# Designing a nanobody against a nucleotidyltransferase domain

The target is a polymerase beta nucleotidyltransferase domain-containing protein from Candidatus Gottesmanbacteria.

Target sequence: MLDQNTLSILKSVINKHLDDSKYKAFIFGSRTQQTHRKFCDLDVGIMGSTALAASTLLQIKEELSNSDIPYLCDVVDFGAVSNDFREKALSKIISL

The site spans a helix, the loop and strand that follow it, and a neighbouring loop, mixing charged and hydrophobic side chains. The binder is a nanobody, numbered sequentially along its chain, with binding loops CDR1, CDR2 and CDR3.

Starting nanobody: QVQLVESGGGLVQAGGSLRLSCAASGYTSSILVMGWFRQAPGKEREGVAAMKWKTGVTLYADSVKGRFTISRDKGKNTVYLQMDSLKPEDTATYYCAANESFDLRSTFEHWGQGTQVTVSS

The two are predicted to dock like this:
Amino acid sequence: MLDQNTLSILKSVINKHLDDSKYKAFIFGSRTQQTHRKFCDLDVGIMGSTALAASTLLQIKEELSNSDIPYLCDVVDFGAVSNDFREKALSKIISL
Amino acid sequence: QVQLVESGGGLVQAGGSLRLSCAASGYTSSILVMGWFRQAPGKEREGVAAMKWKTGVTLYADSVKGRFTISRDKGKNTVYLQMDSLKPEDTATYYCAANESFDLRSTFEHWGQGTQVTVSS
Repeated sequence: MLDQNTLSILKSVINKHLDDSKYKAFIFGSRTQQTHRKFCDLDVGIMGSTALAASTLLQIKEELSNSDIPYLCDVVDFGAVSNDFREKALSKIISL
Repeated sequence: QVQLVESGGGLVQAGGSLRLSCAASGYTSSILVMGWFRQAPGKEREGVAAMKWKTGVTLYADSVKGRFTISRDKGKNTVYLQMDSLKPEDTATYYCAANESFDLRSTFEHWGQGTQVTVSS
């Protein structure tokens, strides 16, 4: 369960960089079938009809990395992933 | 290139304390996270503690919360792990690690050679 401060920072960064009429952001990933356990990780997904500009994705990654969020954030553009990955990851999400 | 050198390991009785140090040298201006991992024989390497370098935010594995404290001397590019209330289960090789990539699926590109911590009962 994520704390409200983390959710607030996530929402603030997302709203700063993304047009919410074109993109949705969410938390995905759980203790899934990955072969190694990530340390203090938090998976953030972004979904729109087109892939994000590389510069926008990098800005989001950089801002979350430099934030007070007490996790190591992974940011994934679902507009650029395989259908198999998308189906598995979207089975359980928390909308931002 | 970033080089990481650990020190401070040793043999200690259960309930005792040790302080590990990790000095970073080389091109260190891009480091985002520094931290500690450990590996006991026959087990997978696991994260112990880490610090986001710009903000000072600390991260801990549940198994060490309240017993271990990560800290830093930013001027010396050095991270420390104060290990208190040590248990035999803490016996492992402890590795310093650093991450400079925003792509955390390839986290921690730089690793020290490791320092042994042995906790006897």

All structures and binding effects here are model predictions, not experimental findings. Every mutation is in the nanobody, and each mutant is built on and compared with the current lead, initially the starting design.

## Mutant 1

Do lysine 52 to threonine, lysine 54 to asparagine and valine 57 to tyrosine gain or lose predicted affinity?

Result: They lose a great deal, and no reliable pose emerges. In the lead's CDR2, Lys52 hydrogen-bonds to the backbone of target Leu64, Ser67 and Ile69, while Lys54 and Val57 rest on target Asn66 and Asp68. Threonine is probably too short to replace lysine's bonds, though any of the mutations could contribute.

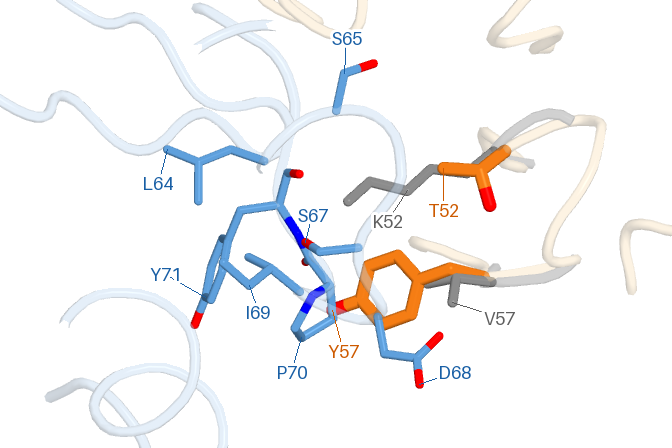
Tyr57 and Thr52 on the lead's pose near target Leu64, Ser67, Asp68 and Ile69, with old side chains gray, new ones orange and the target blue. Each close-up shows one of several predicted models, with close polar atoms joined by dashes; only those that persist from model to model count as bonds in the text.

## Mutant 2

What would you anticipate from alanine 50 to valine with valine 57 to asparagine?

Result: A steep decline in predicted binding, with the pose uncertain. Ala50 normally sits against target Phe39, and Val57 against target Asp68. Crowding at the first spot or added polarity at the second may be responsible.

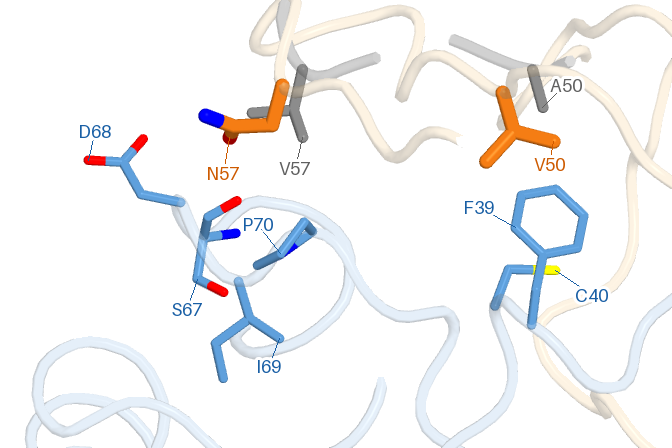
Asn57 and Val50 with target Phe39, Asp68 and Pro70.

## Mutant 3

Do lysine 52 to methionine and phenylalanine 108 to leucine improve predicted recognition?

Result: No, it worsens greatly, leaving no dependable pose. Methionine approaches lysine's length but lacks the amino group that bonds to the target backbone. Leucine also replaces a CDR3 ring that lies against target Leu72.

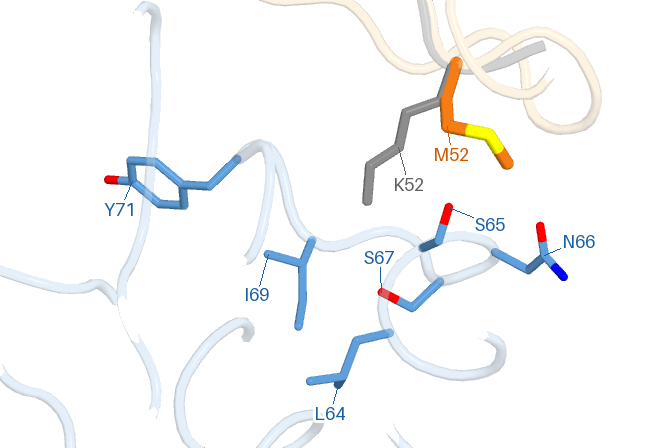
Met52 on the lead's pose near target Leu64, Ser67 and Ile69.

## Mutant 4

With lysine 52 to isoleucine and phenylalanine 102 to tyrosine, is modelled binding tighter or looser?

Result: Far looser, with no convincing placement. Isoleucine cannot supply lysine's hydrogen bonds. Tyrosine adds a hydroxyl to a CDR3 ring that leans on target Leu58, Lys61 and Glu62, but its own effect cannot be separated.

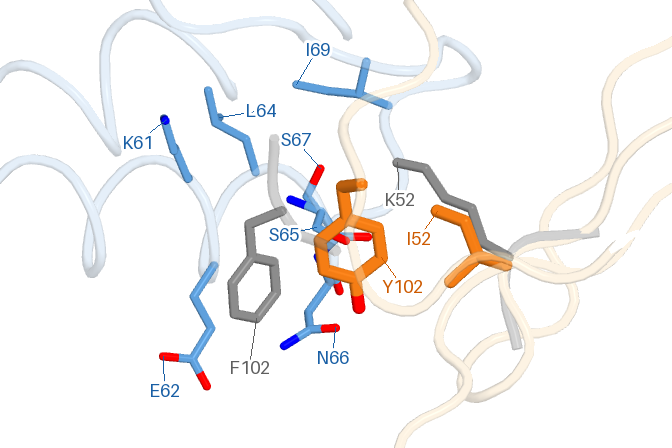
Tyr102 and Ile52 on the lead's pose near target Lys61, Glu62 and Leu64.

## Mutant 5

Do leucine 32 to isoleucine and phenylalanine 102 to glutamate reduce predicted affinity?

Result: Yes, they reduce it. Position 32 in CDR1 grazes target Ser65 with either side chain. Glu102 gives up phenylalanine's helix contacts, perhaps repelled by target Glu62, and nanobody Leu59 slips off target Leu72.

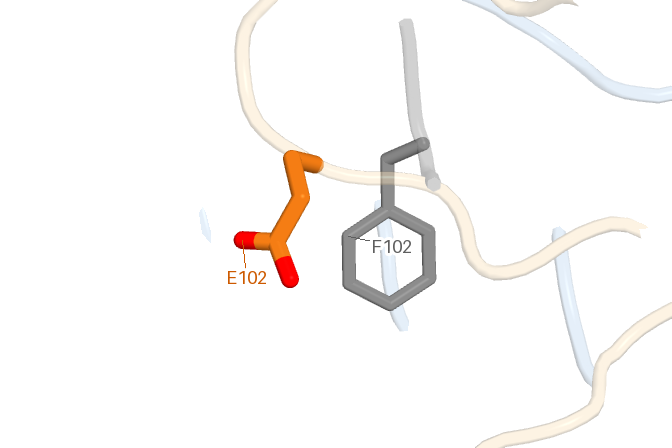
Glu102, with the old binder overlaid on the new pose and no target residue near enough to draw.

## Mutant 6

Are lysine 52 to leucine and threonine 55 to alanine predicted to favour binding?

Result: No, they are strongly unfavourable, and the pose is unresolved. Leucine is another side chain unable to bond to the target backbone, while alanine trims a residue that touches target Asn66.

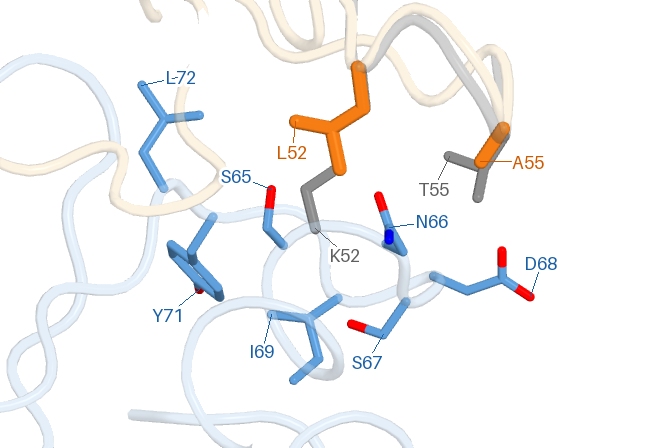
Leu52 and Ala55 on the lead's pose near target Asn66, Ser67 and Ile69.

## Mutant 7

Do lysine 54 to tyrosine, threonine 55 to histidine and leucine 59 to isoleucine gain or lose predicted affinity?

Result: They lose heavily, with no trustworthy pose. Two rings replace the residues touching target Asn66 and may fit poorly there. Isoleucine also reshapes the side chain nestled among target Phe39, Cys40, Pro70 and Leu72.

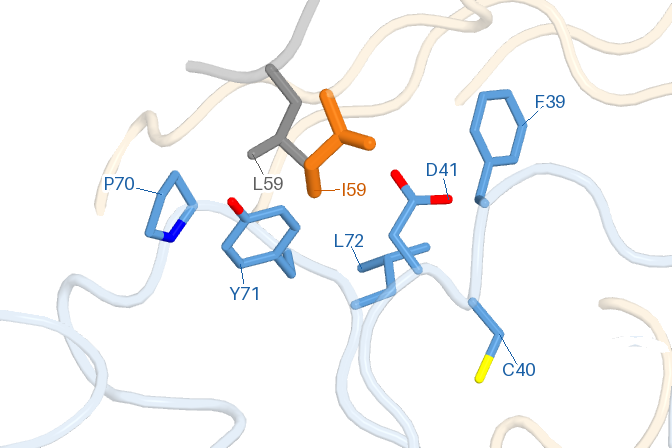
Ile59 with target Phe39, Cys40, Pro70 and Leu72.

## Mutant 8

What would you anticipate from arginine 105 to isoleucine with serine 106 to asparagine?

Result: An improvement in predicted binding, making this the current lead. In CDR3, Arg105 lies near the like charge of target Lys38, whereas Ile105 settles against target Ser65, Leu72 and Cys73. Asn106 reaches target Lys38 and Leu72, where serine has no stable contact, and nanobody Asp103 gains a salt bridge to target Lys61. Added packing and relieved repulsion may both help.

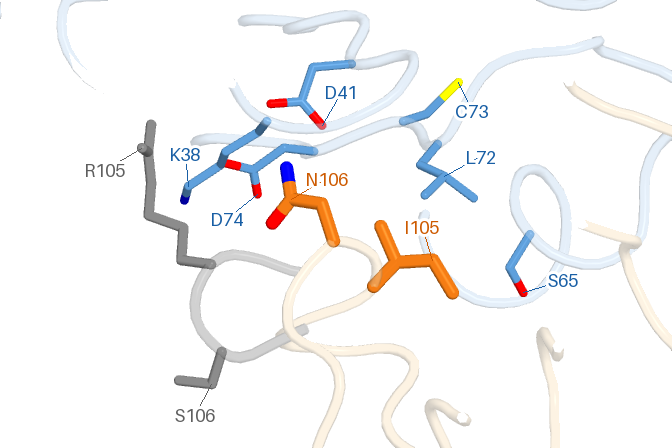
Ile105 and Asn106 near target Lys38, Ser65, Leu72 and Cys73, with the old binder overlaid on the new pose.

## Mutant 9

Do leucine 59 to valine, phenylalanine 102 to methionine and asparagine 106 to threonine improve predicted recognition?

Result: No, it worsens. The shorter Val59 loses target Cys40, yet Met102 touches more of the helix and Thr106 hydrogen-bonds to target Phe39 and Asp74. The contacts do not readily explain the decline.

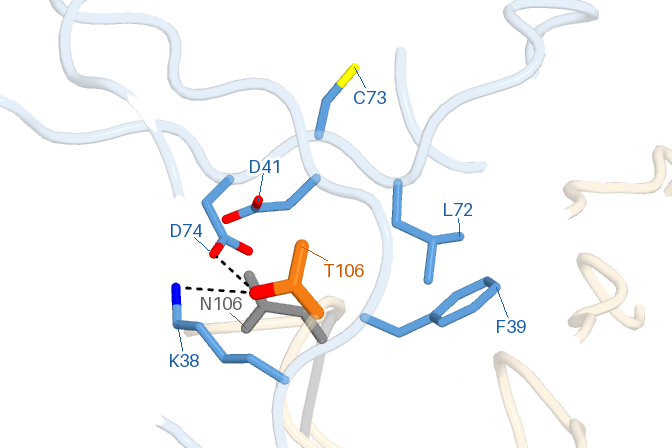
Thr106 with target Phe39, Leu72 and Asp74.

## Mutant 10

With leucine 32 to isoleucine, leucine 59 to isoleucine and phenylalanine 102 to serine, is modelled binding tighter or looser?

Result: Looser. Ile32 remains peripheral and Ile59 keeps leucine's partners. The small Ser102 retains target Glu62 but loses target Lys61, and nanobody Ile105 leaves target Ser65, suggesting poorer packing along the helix.

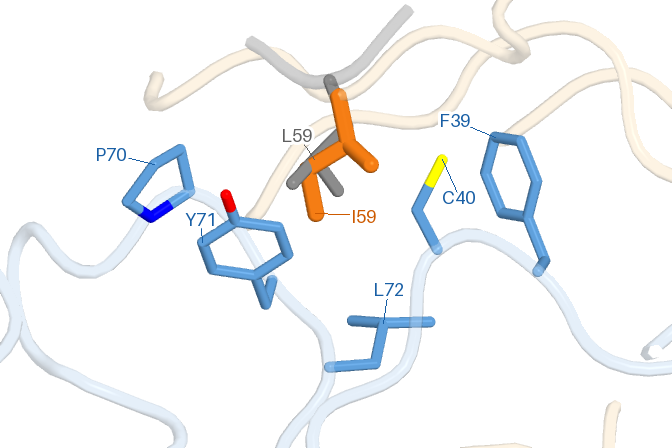
Ile59 with target Phe39, Pro70, Tyr71 and Leu72.

## Mutant 11

Do asparagine 99 to glutamine and leucine 104 to proline reduce predicted affinity?

Result: Yes, they reduce it. Neither original CDR3 residue holds a steady contact, and both replacements only brush target Lys61. Nanobody Ser101 gains a hydrogen bond to target Glu62, but Asp103 loses its salt bridge to target Lys61, possibly a poor trade.

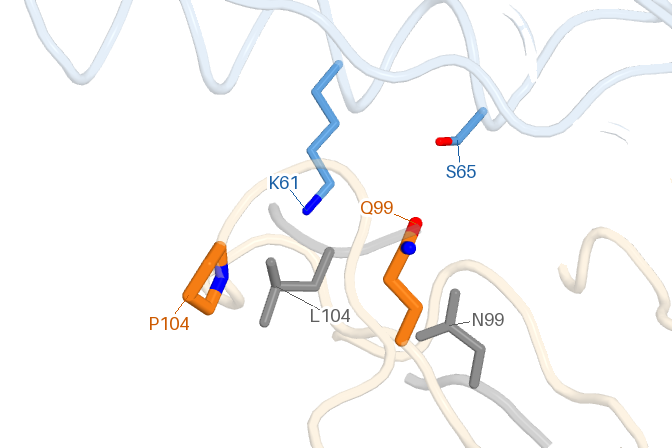
Gln99 and Pro104 with target Lys61 and Ser65.

## Mutant 12

Are lysine 52 to threonine and phenylalanine 102 to lysine predicted to favour binding?

Result: No, they are highly unfavourable, and no clear pose remains. The ring against target Lys61 and Glu62 is gone, as is the amino group bonding to the target backbone. Repeated losses without Lys52 suggest that it anchors CDR2.

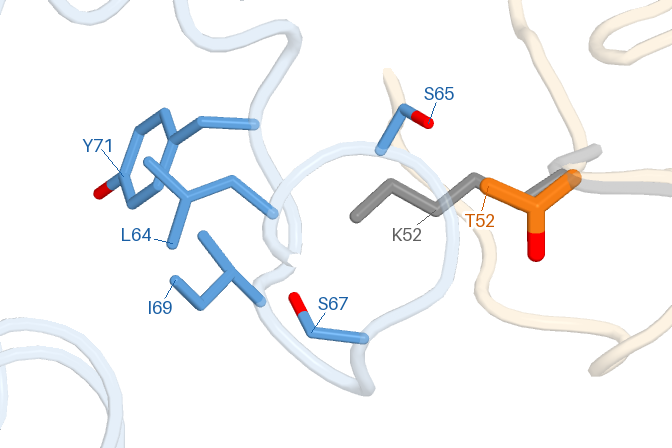
Thr52 on the lead's pose near target Leu64, Ser67 and Ile69.

## Mutant 13

Do leucine 59 to phenylalanine, phenylalanine 102 to methionine and isoleucine 105 to leucine gain or lose predicted affinity?

Result: They lose substantially. Phe59 and Met102 keep their predecessors' partners, but Leu105 exchanges target Ser65, Leu72 and Cys73 for Asp74, an unpromising match for a hydrocarbon. Nanobody Lys54 also leaves target Asn66. These shifts may explain only part of the drop.

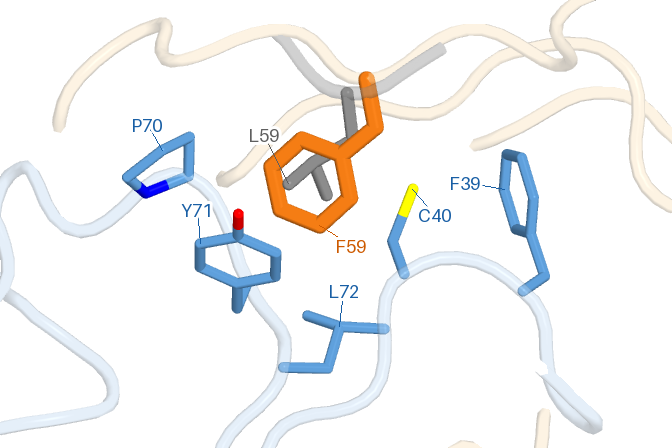
Phe59 with target Phe39, Cys40, Pro70 and Leu72.

## Mutant 14

What would you anticipate from phenylalanine 102 to lysine with aspartate 103 to glutamate?

Result: A decline in predicted binding. Lys102 forms a salt bridge with target Glu62, and Glu103 preserves the one with target Lys61. However, nanobody Val57 and Leu59 lose target Pro70 and Tyr71, respectively, and exposed charge pairs may not repay lost packing. The pose survives with Lys102 here, pointing to Thr52 as the larger problem in mutant 12.

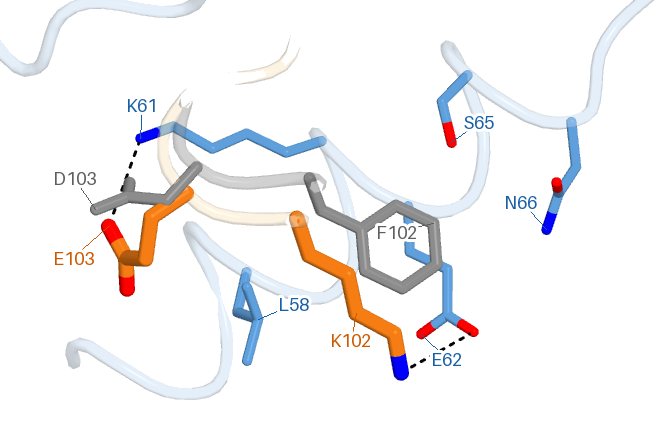
Lys102 and Glu103 with target Leu58, Lys61 and Glu62.

## Mutant 15

Do leucine 59 to glutamate and phenylalanine 108 to alanine improve predicted recognition?

Result: No, it worsens sharply, and the nanobody cannot be placed reliably. Glutamate brings charge to the hydrophobic patch around target Pro70 and Leu72, while alanine removes a ring covering that same leucine. Either could be costly.

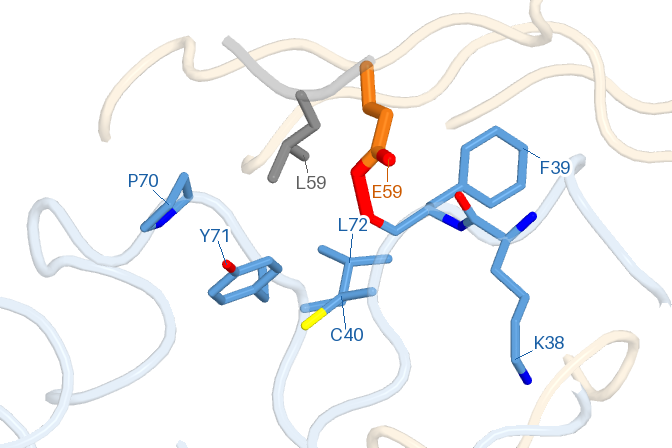
Glu59 with target Phe39, Pro70 and Leu72.

## Mutant 16

With asparagine 99 to glutamine, leucine 104 to proline and isoleucine 105 to arginine, is modelled binding tighter or looser?

Result: Tighter, and this becomes the current lead. Gln99 and Pro104 both engage where their predecessors do not. Gln99 hydrogen-bonds to target Lys61, while Pro104 nestles against target Leu57, Leu58 and Val75, bonding backbone to backbone with the valine. Arg105 trades isoleucine's contacts for a salt bridge to target Asp74, packing on target Val76 and a backbone hydrogen bond to target Lys61.

Only Arg105 distinguishes this from mutant 11, so it makes the difference in this setting. The starting design also has Arg105, but near target Lys38, suggesting that its value depends on how the surrounding loop positions it.

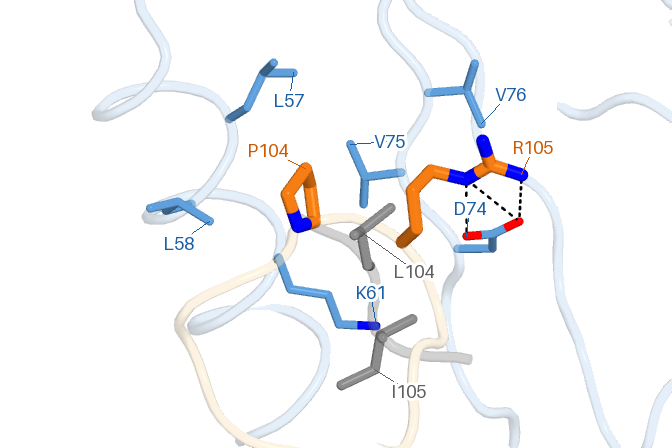
Arg105 and Pro104 near target Leu57, Leu58, Asp74 and Val75, with the old binder overlaid on the new pose.

## Mutant 17

Do threonine 55 to histidine, leucine 59 to phenylalanine and arginine 105 to lysine reduce predicted affinity?

Result: Yes, severely, leaving the pose in doubt. Larger rings replace Thr55 beside target Asn66 and Ser67, and Leu59 beside target Pro70 and Leu72. Lysine keeps the charge but lacks arginine's broad tip for engaging target Asp74. No single mutation can be blamed.

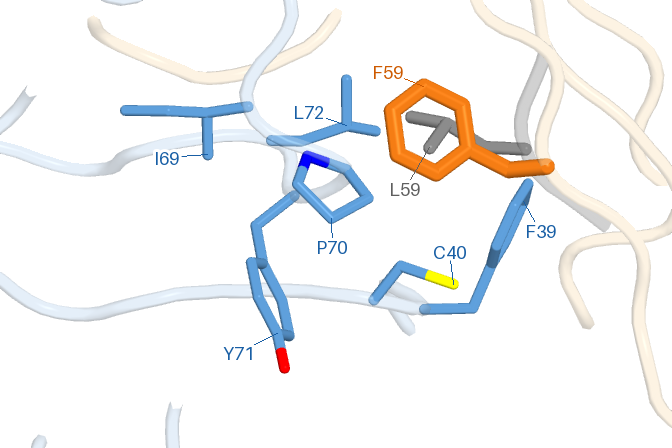
Phe59 with target Cys40, Pro70, Tyr71 and Leu72.

## Mutant 18

Are threonine 55 to asparagine and proline 104 to aspartate predicted to favour binding?

Result: No, they are markedly unfavourable. Asn55 replaces threonine's packing with hydrogen bonds to target Asn66, Ser67 and Asp68, but Asp104 loses all of proline's contacts. Nanobody Gln99 and Asn106 also lose bonds to target Lys61 and Asp41, respectively. A charge probably suits the hydrophobic patch poorly, and losing proline may loosen CDR3.

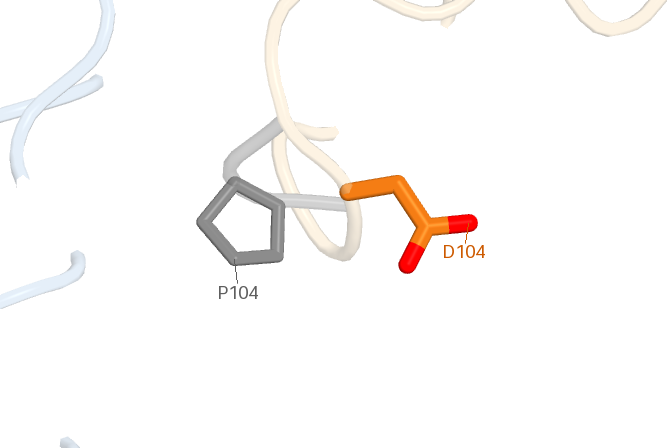
Asp104, with the old binder overlaid on the new pose and no target residue near enough to draw.

## What this target wants

Mutant 16 is the best design, with a confidently modelled interface and far better predicted binding than the start. It carries asparagine 99 to glutamine, leucine 104 to proline and serine 106 to asparagine, with position 105 back at arginine.

Final nanobody: QVQLVESGGGLVQAGGSLRLSCAASGYTSSILVMGWFRQAPGKEREGVAAMKWKTGVTLYADSVKGRFTISRDKGKNTVYLQMDSLKPEDTATYYCAAQESFDPRNTFEHWGQGTQVTVSS

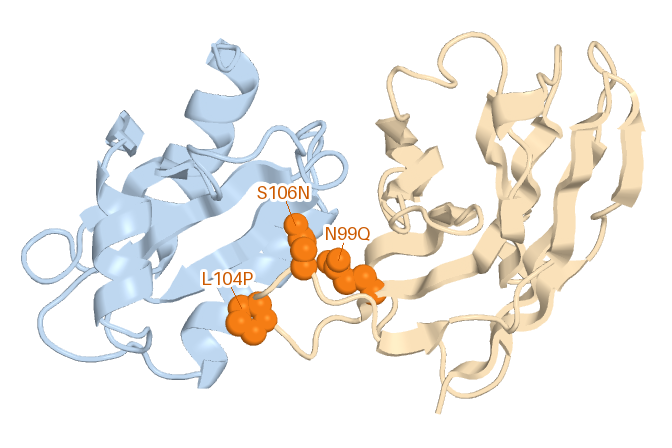
The final complex, with the target pale blue, the nanobody pale orange and side chains that differ from the start as orange spheres.

In CDR2, the predictions favour Lys52, whose long, charged side chain bonds to the target backbone where the helix ends. They also favour small Ala50 against target Phe39 and compact Thr55 against target Asn66. Hydrophobic Leu59, joined by Val33 from CDR1 and Phe108 from CDR3, covers target Leu72.

In CDR3, they favour a cooperating set: nonpolar Pro104 against target Leu57, Leu58 and Val75, positive Arg105 paired with target Asp74, and the amides of Gln99 and Asn106 bonding to target Lys61. Asn106 also reaches target Asp41 and the strand at Leu72 and Asp74.

The predictions argue against replacing Lys52, placing acids at 59 or 104, or adding rings at 55 or 59. Every mutant replacing Phe102 also falls behind, although that residue makes no steady contact in the final model. Because mutations always come in groups, these cautions are inferences. Above all, the predictions favour preserving the backbone anchor and hydrophobic fit, since extra polar bonds alone do not ensure a better design.